Engineer: The target is a putative bacterial hydrolase or acyltransferase of the alpha/beta superfamily: MFFLHGLDSSSKGTKGRWFARHFPEMCIPDFQGDLTTRISALEALCRGCNKLVLVGSSFGGLMATCFAMRHPNRCQSLVLLAPALNFPEFSPPEEKIAVPTSLCIGRQDTVTPPDKVLPLAQQTFSKLQIFSYDDDHMLHNSFEELDWDKLLHKK

The starting design is an 88-residue minibinder: MNLKEMIDYFNNDDDNDDDDEKAKKFLSSEEALRIVVRASKGDSFSLIAFRVKTFTFKVAYKLNLSKEEAEEVKRKGERVLEEYRRNQ

Folding the sequences together gives this model.
Amino acid sequence: MFFLHGLDSSSKGTKGRWFARHFPEMCIPDFQGDLTTRISALEALCRGCNKLVLVGSSFGGLMATCFAMRHPNRCQSLVLLAPALNFPEFSPPEEKIAVPTSLCIGRQDTVTPPDKVLPLAQQTFSKLQIFSYDDDHMLHNSFEELDWDKLLHKK
Amino acid sequence: MNLKEMIDYFNNDDDNDDDDEKAKKFLSSEEALRIVVRASKGDSFSLIAFRVKTFTFKVAYKLNLSKEEAEEVKRKGERVLEEYRRNQ
Repeated sequence: MFFLHGLDSSSKGTKGRWFARHFPEMCIPDFQGDLTTRISALEALCRGCNKLVLVGSSFGGLMATCFAMRHPNRCQSLVLLAPALNFPEFSPPEEKIAVPTSLCIGRQDTVTPPDKVLPLAQQTFSKLQIFSYDDDHMLHNSFEELDWDKLLHKK
Repeated sequence: MNLKEMIDYFNNDDDNDDDDEKAKKFLSSEEALRIVVRASKGDSFSLIAFRVKTFTFKVAYKLNLSKEEAEEVKRKGERVLEEYRRNQ
């Protein structure tokens, strides 16, 4: 399992520290640079890995989506937290990918708004569950209350 | 303050009694936003704009800005991005 942090965050951000505490088996690498650079770094870290579970927040959710579009057969599932699918350089695939995906998003998110993100996610994933909350971009109220054992297929 | 120091401020949960008001004033300024943009020089406009968008959100949240104050920081970000675009 991997946690992919947002653009100007790190493995030592709030969510990264939370995952390190509660899911010590989770790999929480640091990423820098543009989207292409981050996807290439993830590809190198995951070389030879299958049944990948990727948790991505914001720009890390965009990374996870792009990785799954390139390597759908290597991904078991995705958990996307306020994913940056509204990033202008993102285009959905011509055919939806079948990677089971859970998307969590705040109704008051002004950075990655549901109005922009959800249509793009629906064009991308054929097996999509959407969870909407009264929350902002960081999911400040909802993140720790999510059923992570279920989302990560641990029970 | 440089970009790294500003990011560290947002990731730090410690209260700073004496300098909070100075930091709050600076972080909500156009100068802080120009630093964000300048530190992103060479990146695509899409990436710079996304960075500004997340920065203005973090400023509004961390500093507990009113709706009106948050909208003003958002407008400052839009001005700084437009200024950058015109100078390319």

Where do they meet?

Analyst: All structures and binding outcomes here are computed, not measured. The binder's fourth helix lies across a site made mostly of target loops. There the target offers hydrophobic Leu7, Phe59, Phe87, Val111 and Met138, along with polar residues such as Asp8, Glu89 and His140.

Engineer: What does D43F do, in a binder loop?

Analyst: It gives a better predicted binder. Aspartate has no stable partner, whereas phenylalanine rests against target Gly33. Glycine leaves its backbone accessible, which probably suits a flat ring. This mutant becomes the working design.

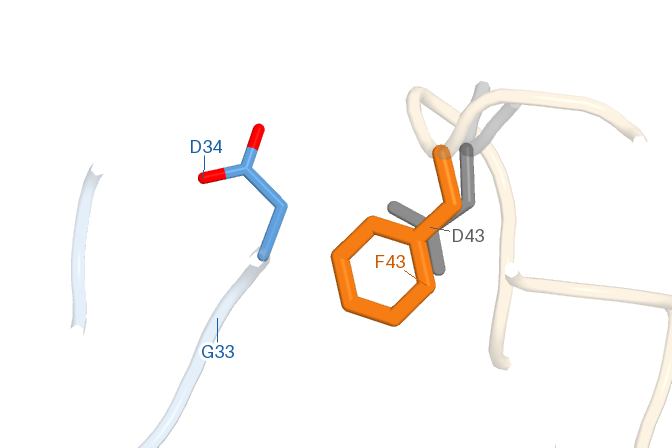
D43F beside target Gly33 and Asp34, with the old side chain gray, the new one orange and target residues blue. These views use one predicted model apiece and draw its polar contacts as dashes; the text goes by what most predictions agree on, which may be fewer bonds.

Engineer: And T54L, on helix 4?

Analyst: Predicted binding is essentially unchanged. Threonine grazes target Val111, while leucine leans on target Leu7. The new hydrophobic contact brings no evident benefit, so Thr54 stays.

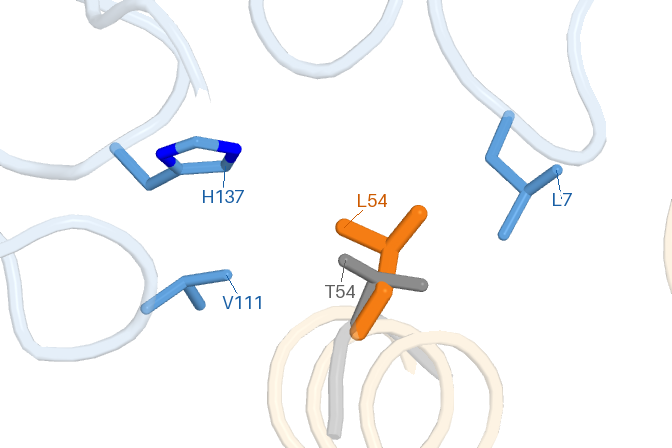
T54L with target Leu7, Val111 and His137.

Engineer: How about F43L+Y61F?

Analyst: That mutant is a far poorer predicted binder. Leu43 loses target Gly33, and binder Arg51 slips off target Leu7. On helix 4, Phe61 still meets target His140 without the hydroxyl. Either substitution could be responsible, and neither is kept.

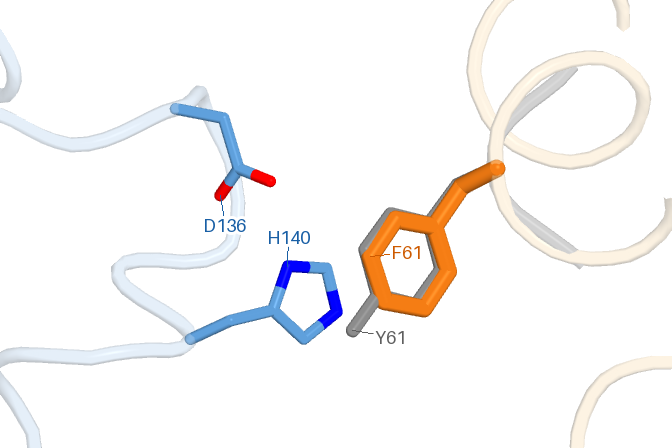
Y61F with target Asp136 and His140.

Engineer: What happens with F57L, on helix 4?

Analyst: It is computed to be unfavorable. Phenylalanine spans target Val111, Asp136, His137, Met138 and His140, but leucine reaches only Val111 and His137, suggesting that the ring's breadth matters. Binder Lys53 also moves its hydrogen bond from the backbone of target Val111 to that of Thr110.

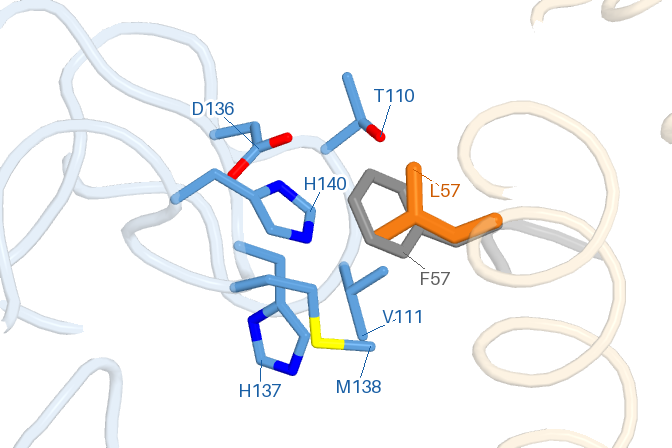
F57L with target Val111, Asp136, His137, Met138 and His140.

Engineer: What about D13E+T54L?

Analyst: The pair is computed to be neutral and is not adopted. In a binder loop, Asp13 forms a salt bridge with target Arg17, whereas Glu13 finds no lasting partner here. Leu54 and binder Phe50 both pick up target Leu7, without a net gain.

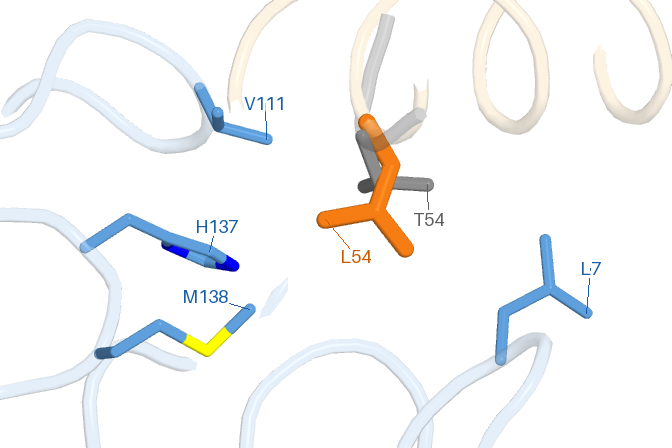
T54L with target Leu7, Val111, His137 and Met138.

Engineer: And F50N, on helix 4?

Analyst: This is computed to be strongly unfavorable. Phe50 sits among target Phe59, Ala84, Phe87, Val111 and Thr112, and with asparagine the binder cannot be placed reliably. A small polar amide is probably a poor match for that largely hydrophobic patch.

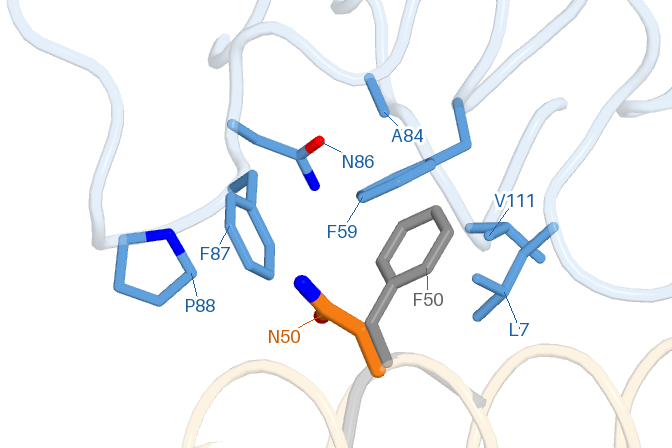
F50N overlaid on the earlier design's pose, with target Phe59, Ala84, Phe87 and Val111.

Engineer: How does D13N+F57L fare?

Analyst: It is a poorer predicted binder. Uncharged Asn13 only brushes target Arg17, giving up the salt bridge. Leu57 retains target Met138 this time but again misses Asp136 and His140. Since F57L alone is also unfavorable, it may explain the decline.

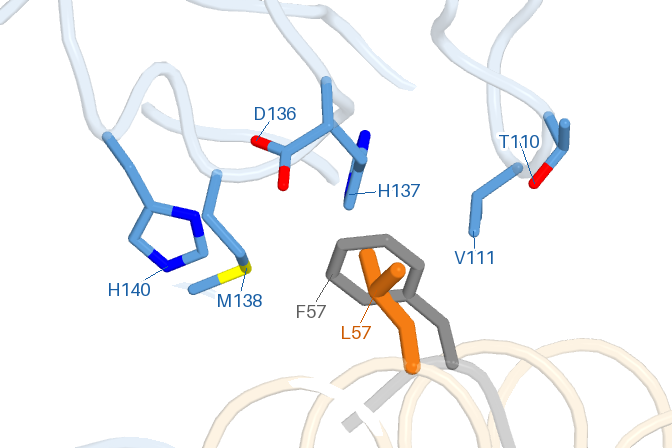
F57L with target Val111, Asp136, Met138 and His140.

Engineer: What does S46I do, early in helix 4?

Analyst: The result is a much poorer predicted binder. Serine fits against target Phe87, Pro88 and Glu89, while the mutant has no dependable binding arrangement. There may be too little room for a bulky, branched side chain.

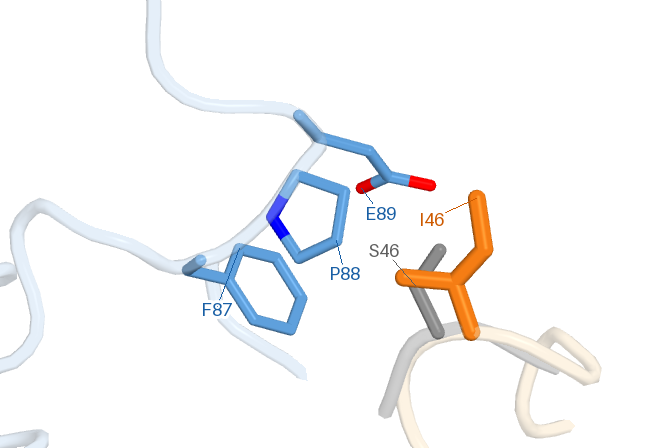
S46I with target Phe87, Pro88 and Glu89.

Engineer: And K53Y, further along that helix?

Analyst: Tyrosine is computed to be unfavorable. Lysine lies against target Val111 and hydrogen-bonds to its backbone. Tyrosine touches both Val111 and target Thr110 but bonds to the Thr110 backbone instead. The original bond may have better geometry, though the contacts alone do not settle it.

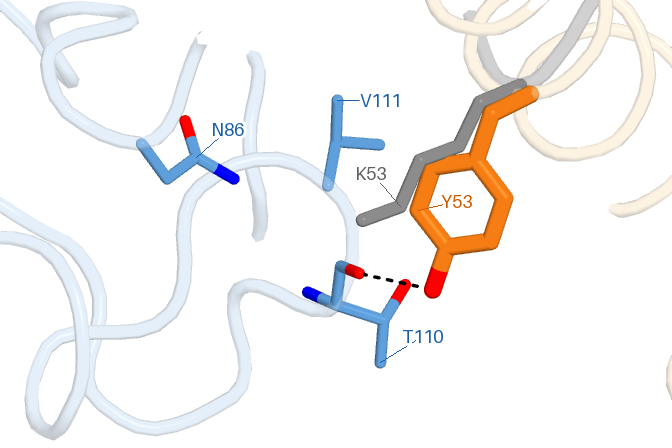
K53Y with target Asn86, Thr110 and Val111.

Engineer: What about L47V, on the same helix?

Analyst: It makes a poorer predicted binder. Leucine contacts target Leu7, Asp34, Phe59 and Phe87, and valine seems too short to reach Asp34 or Phe59. Nearby, binder Phe50 loses target Phe87, and the hydrogen bond to target Glu89 passes from binder Ser44 to Ser46.

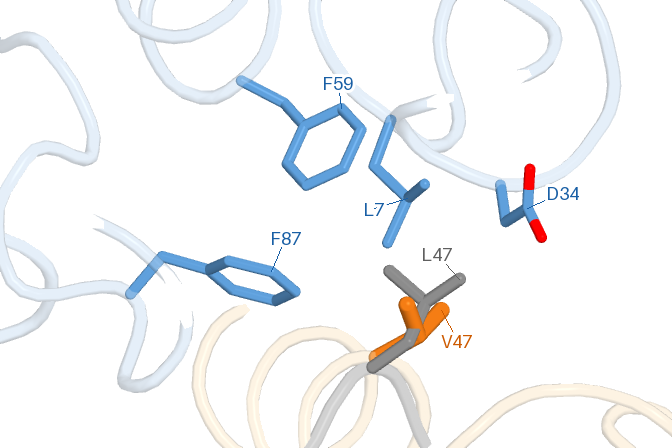
L47V with target Leu7, Asp34, Phe59 and Phe87.

Engineer: And I7R+F50N?

Analyst: Together they are computed to be highly unfavorable. Ile7, on binder helix 1, normally touches target Asp8, and Phe50 covers the hydrophobic patch, but this mutant yields no trustworthy pose. F50N does that by itself, so little can be inferred about arginine.

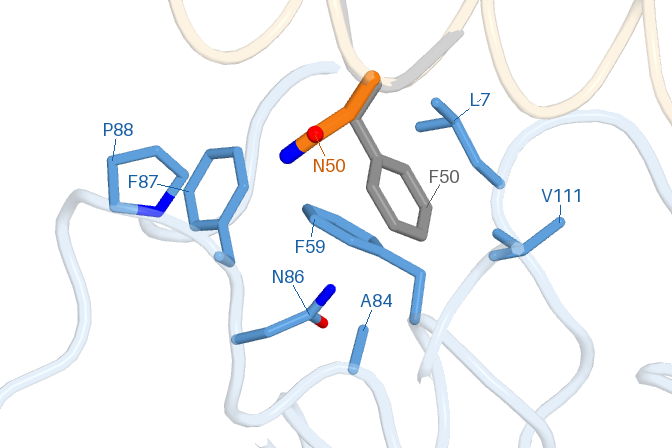
F50N superimposed on the earlier design's pose, with target Leu7, Phe59, Phe87 and Val111.

Engineer: How about F10L+D13E?

Analyst: This mutant is a better predicted binder, and both substitutions join D43F in the working design. Glu13 trades aspartate's salt bridge with target Arg17 for hydrogen bonds to target Thr14 and His140, and binder Asn11 now bonds to the backbone of target Asp8. Position 10, on helix 1, has no persistent target contact with either side chain. Glu13 lacks these bonds when paired with T54L, so Leu10 may help position it, but neither substitution is assessed alone.

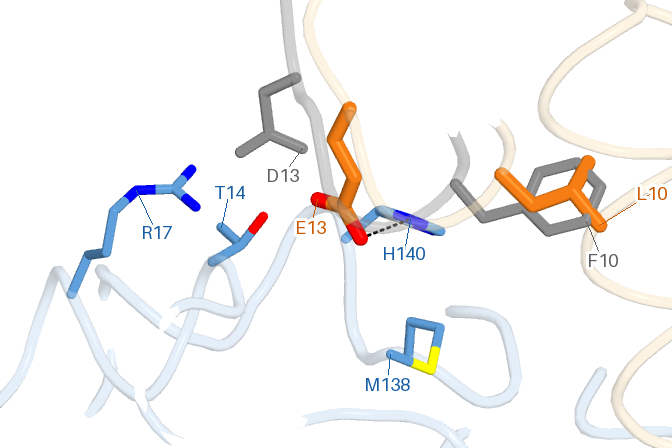
F10L+D13E with target Thr14, Arg17, Met138 and His140.

Engineer: What happens with F43H+K53F?

Analyst: Against the updated working design, it is computed to be unfavorable. Phe43 now covers target Gly33 and Asp34, and histidine holds neither. Phe53 has no side-chain donor for the backbone of target Val111 and scarcely reaches that residue. Binder Glu13 also loses its bond to target Thr14. Both substitutions may contribute.

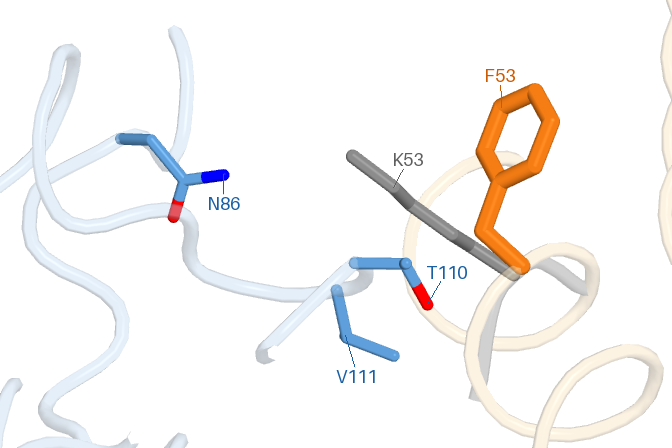
K53F with target Asn86, Thr110 and Val111.

Engineer: And S46V+F57Y?

Analyst: The pair gives a far poorer predicted binder. Val46 keeps target Phe87 and Pro88 but loses Glu89, as does binder Ser44. Tyr57 gains a hydrogen bond to target Asp136 while leaving His140. Crowding at position 46 would fit the S46I result, although tyrosine may share the blame.

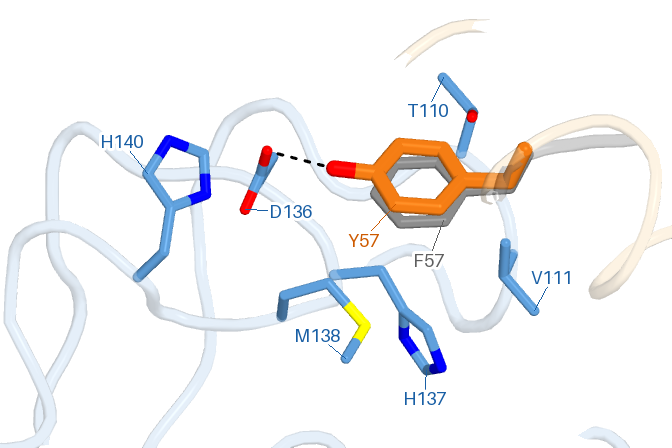
F57Y with target Val111, Asp136, His137 and His140.

Engineer: How does F43M+R51V fare?

Analyst: It is computed to be very unfavorable. On helix 4, Val51 still touches target Leu7 but cannot replace arginine's salt bridge to target Asp8, although binder Thr54 gains a hydrogen bond there. Met43 holds target Gly33 but not Asp34. The lost charge pair is a plausible cause, but its effect is not isolated.

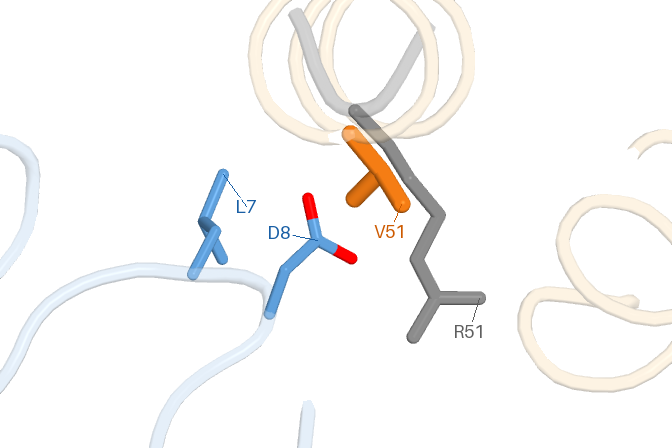
R51V with target Leu7 and Asp8.

Engineer: Which design comes out best overall?

Analyst: The one carrying F10L+D13E+D43F, a far better predicted binder than the start, with a confidently modelled interface: MNLKEMIDYLNNEDDNDDDDEKAKKFLSSEEALRIVVRASKGFSFSLIAFRVKTFTFKVAYKLNLSKEEAEEVKRKGERVLEEYRRNQ

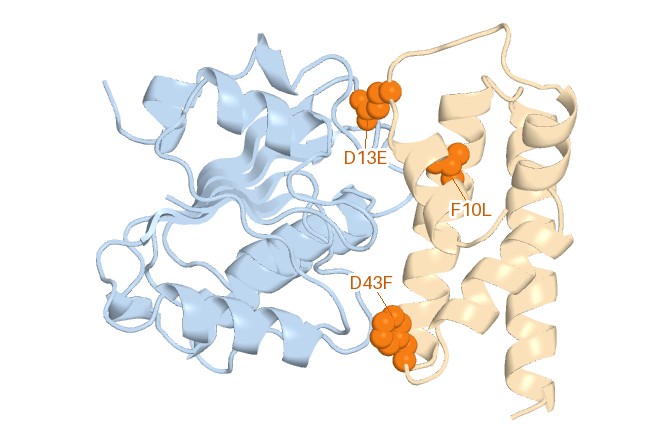
The final complex, with the target pale blue, the binder pale orange and side chains that differ from the start as orange spheres.

Engineer: So what does this target want from a binder?

Analyst: The predictions favor large hydrophobic side chains along binder helix 4: Leu47 and Phe50 against target Phe59 and Phe87, and Phe57 reaching from target Val111 to His140. Around them they favor a small Ser46, Arg51 paired with target Asp8, and Lys53 bonded to the target backbone. In the binder's loops, they prefer Phe43 over target Gly33, and Glu13, in combination with Leu10, bonded to target Thr14 and His140. Binder position 54 accepts threonine or leucine.

They argue against smaller side chains at binder positions 47 and 57, a small polar one at 50, branched bulk at 46 and aromatic rings at 53. Less certainly, they also discourage removing the charge at 51.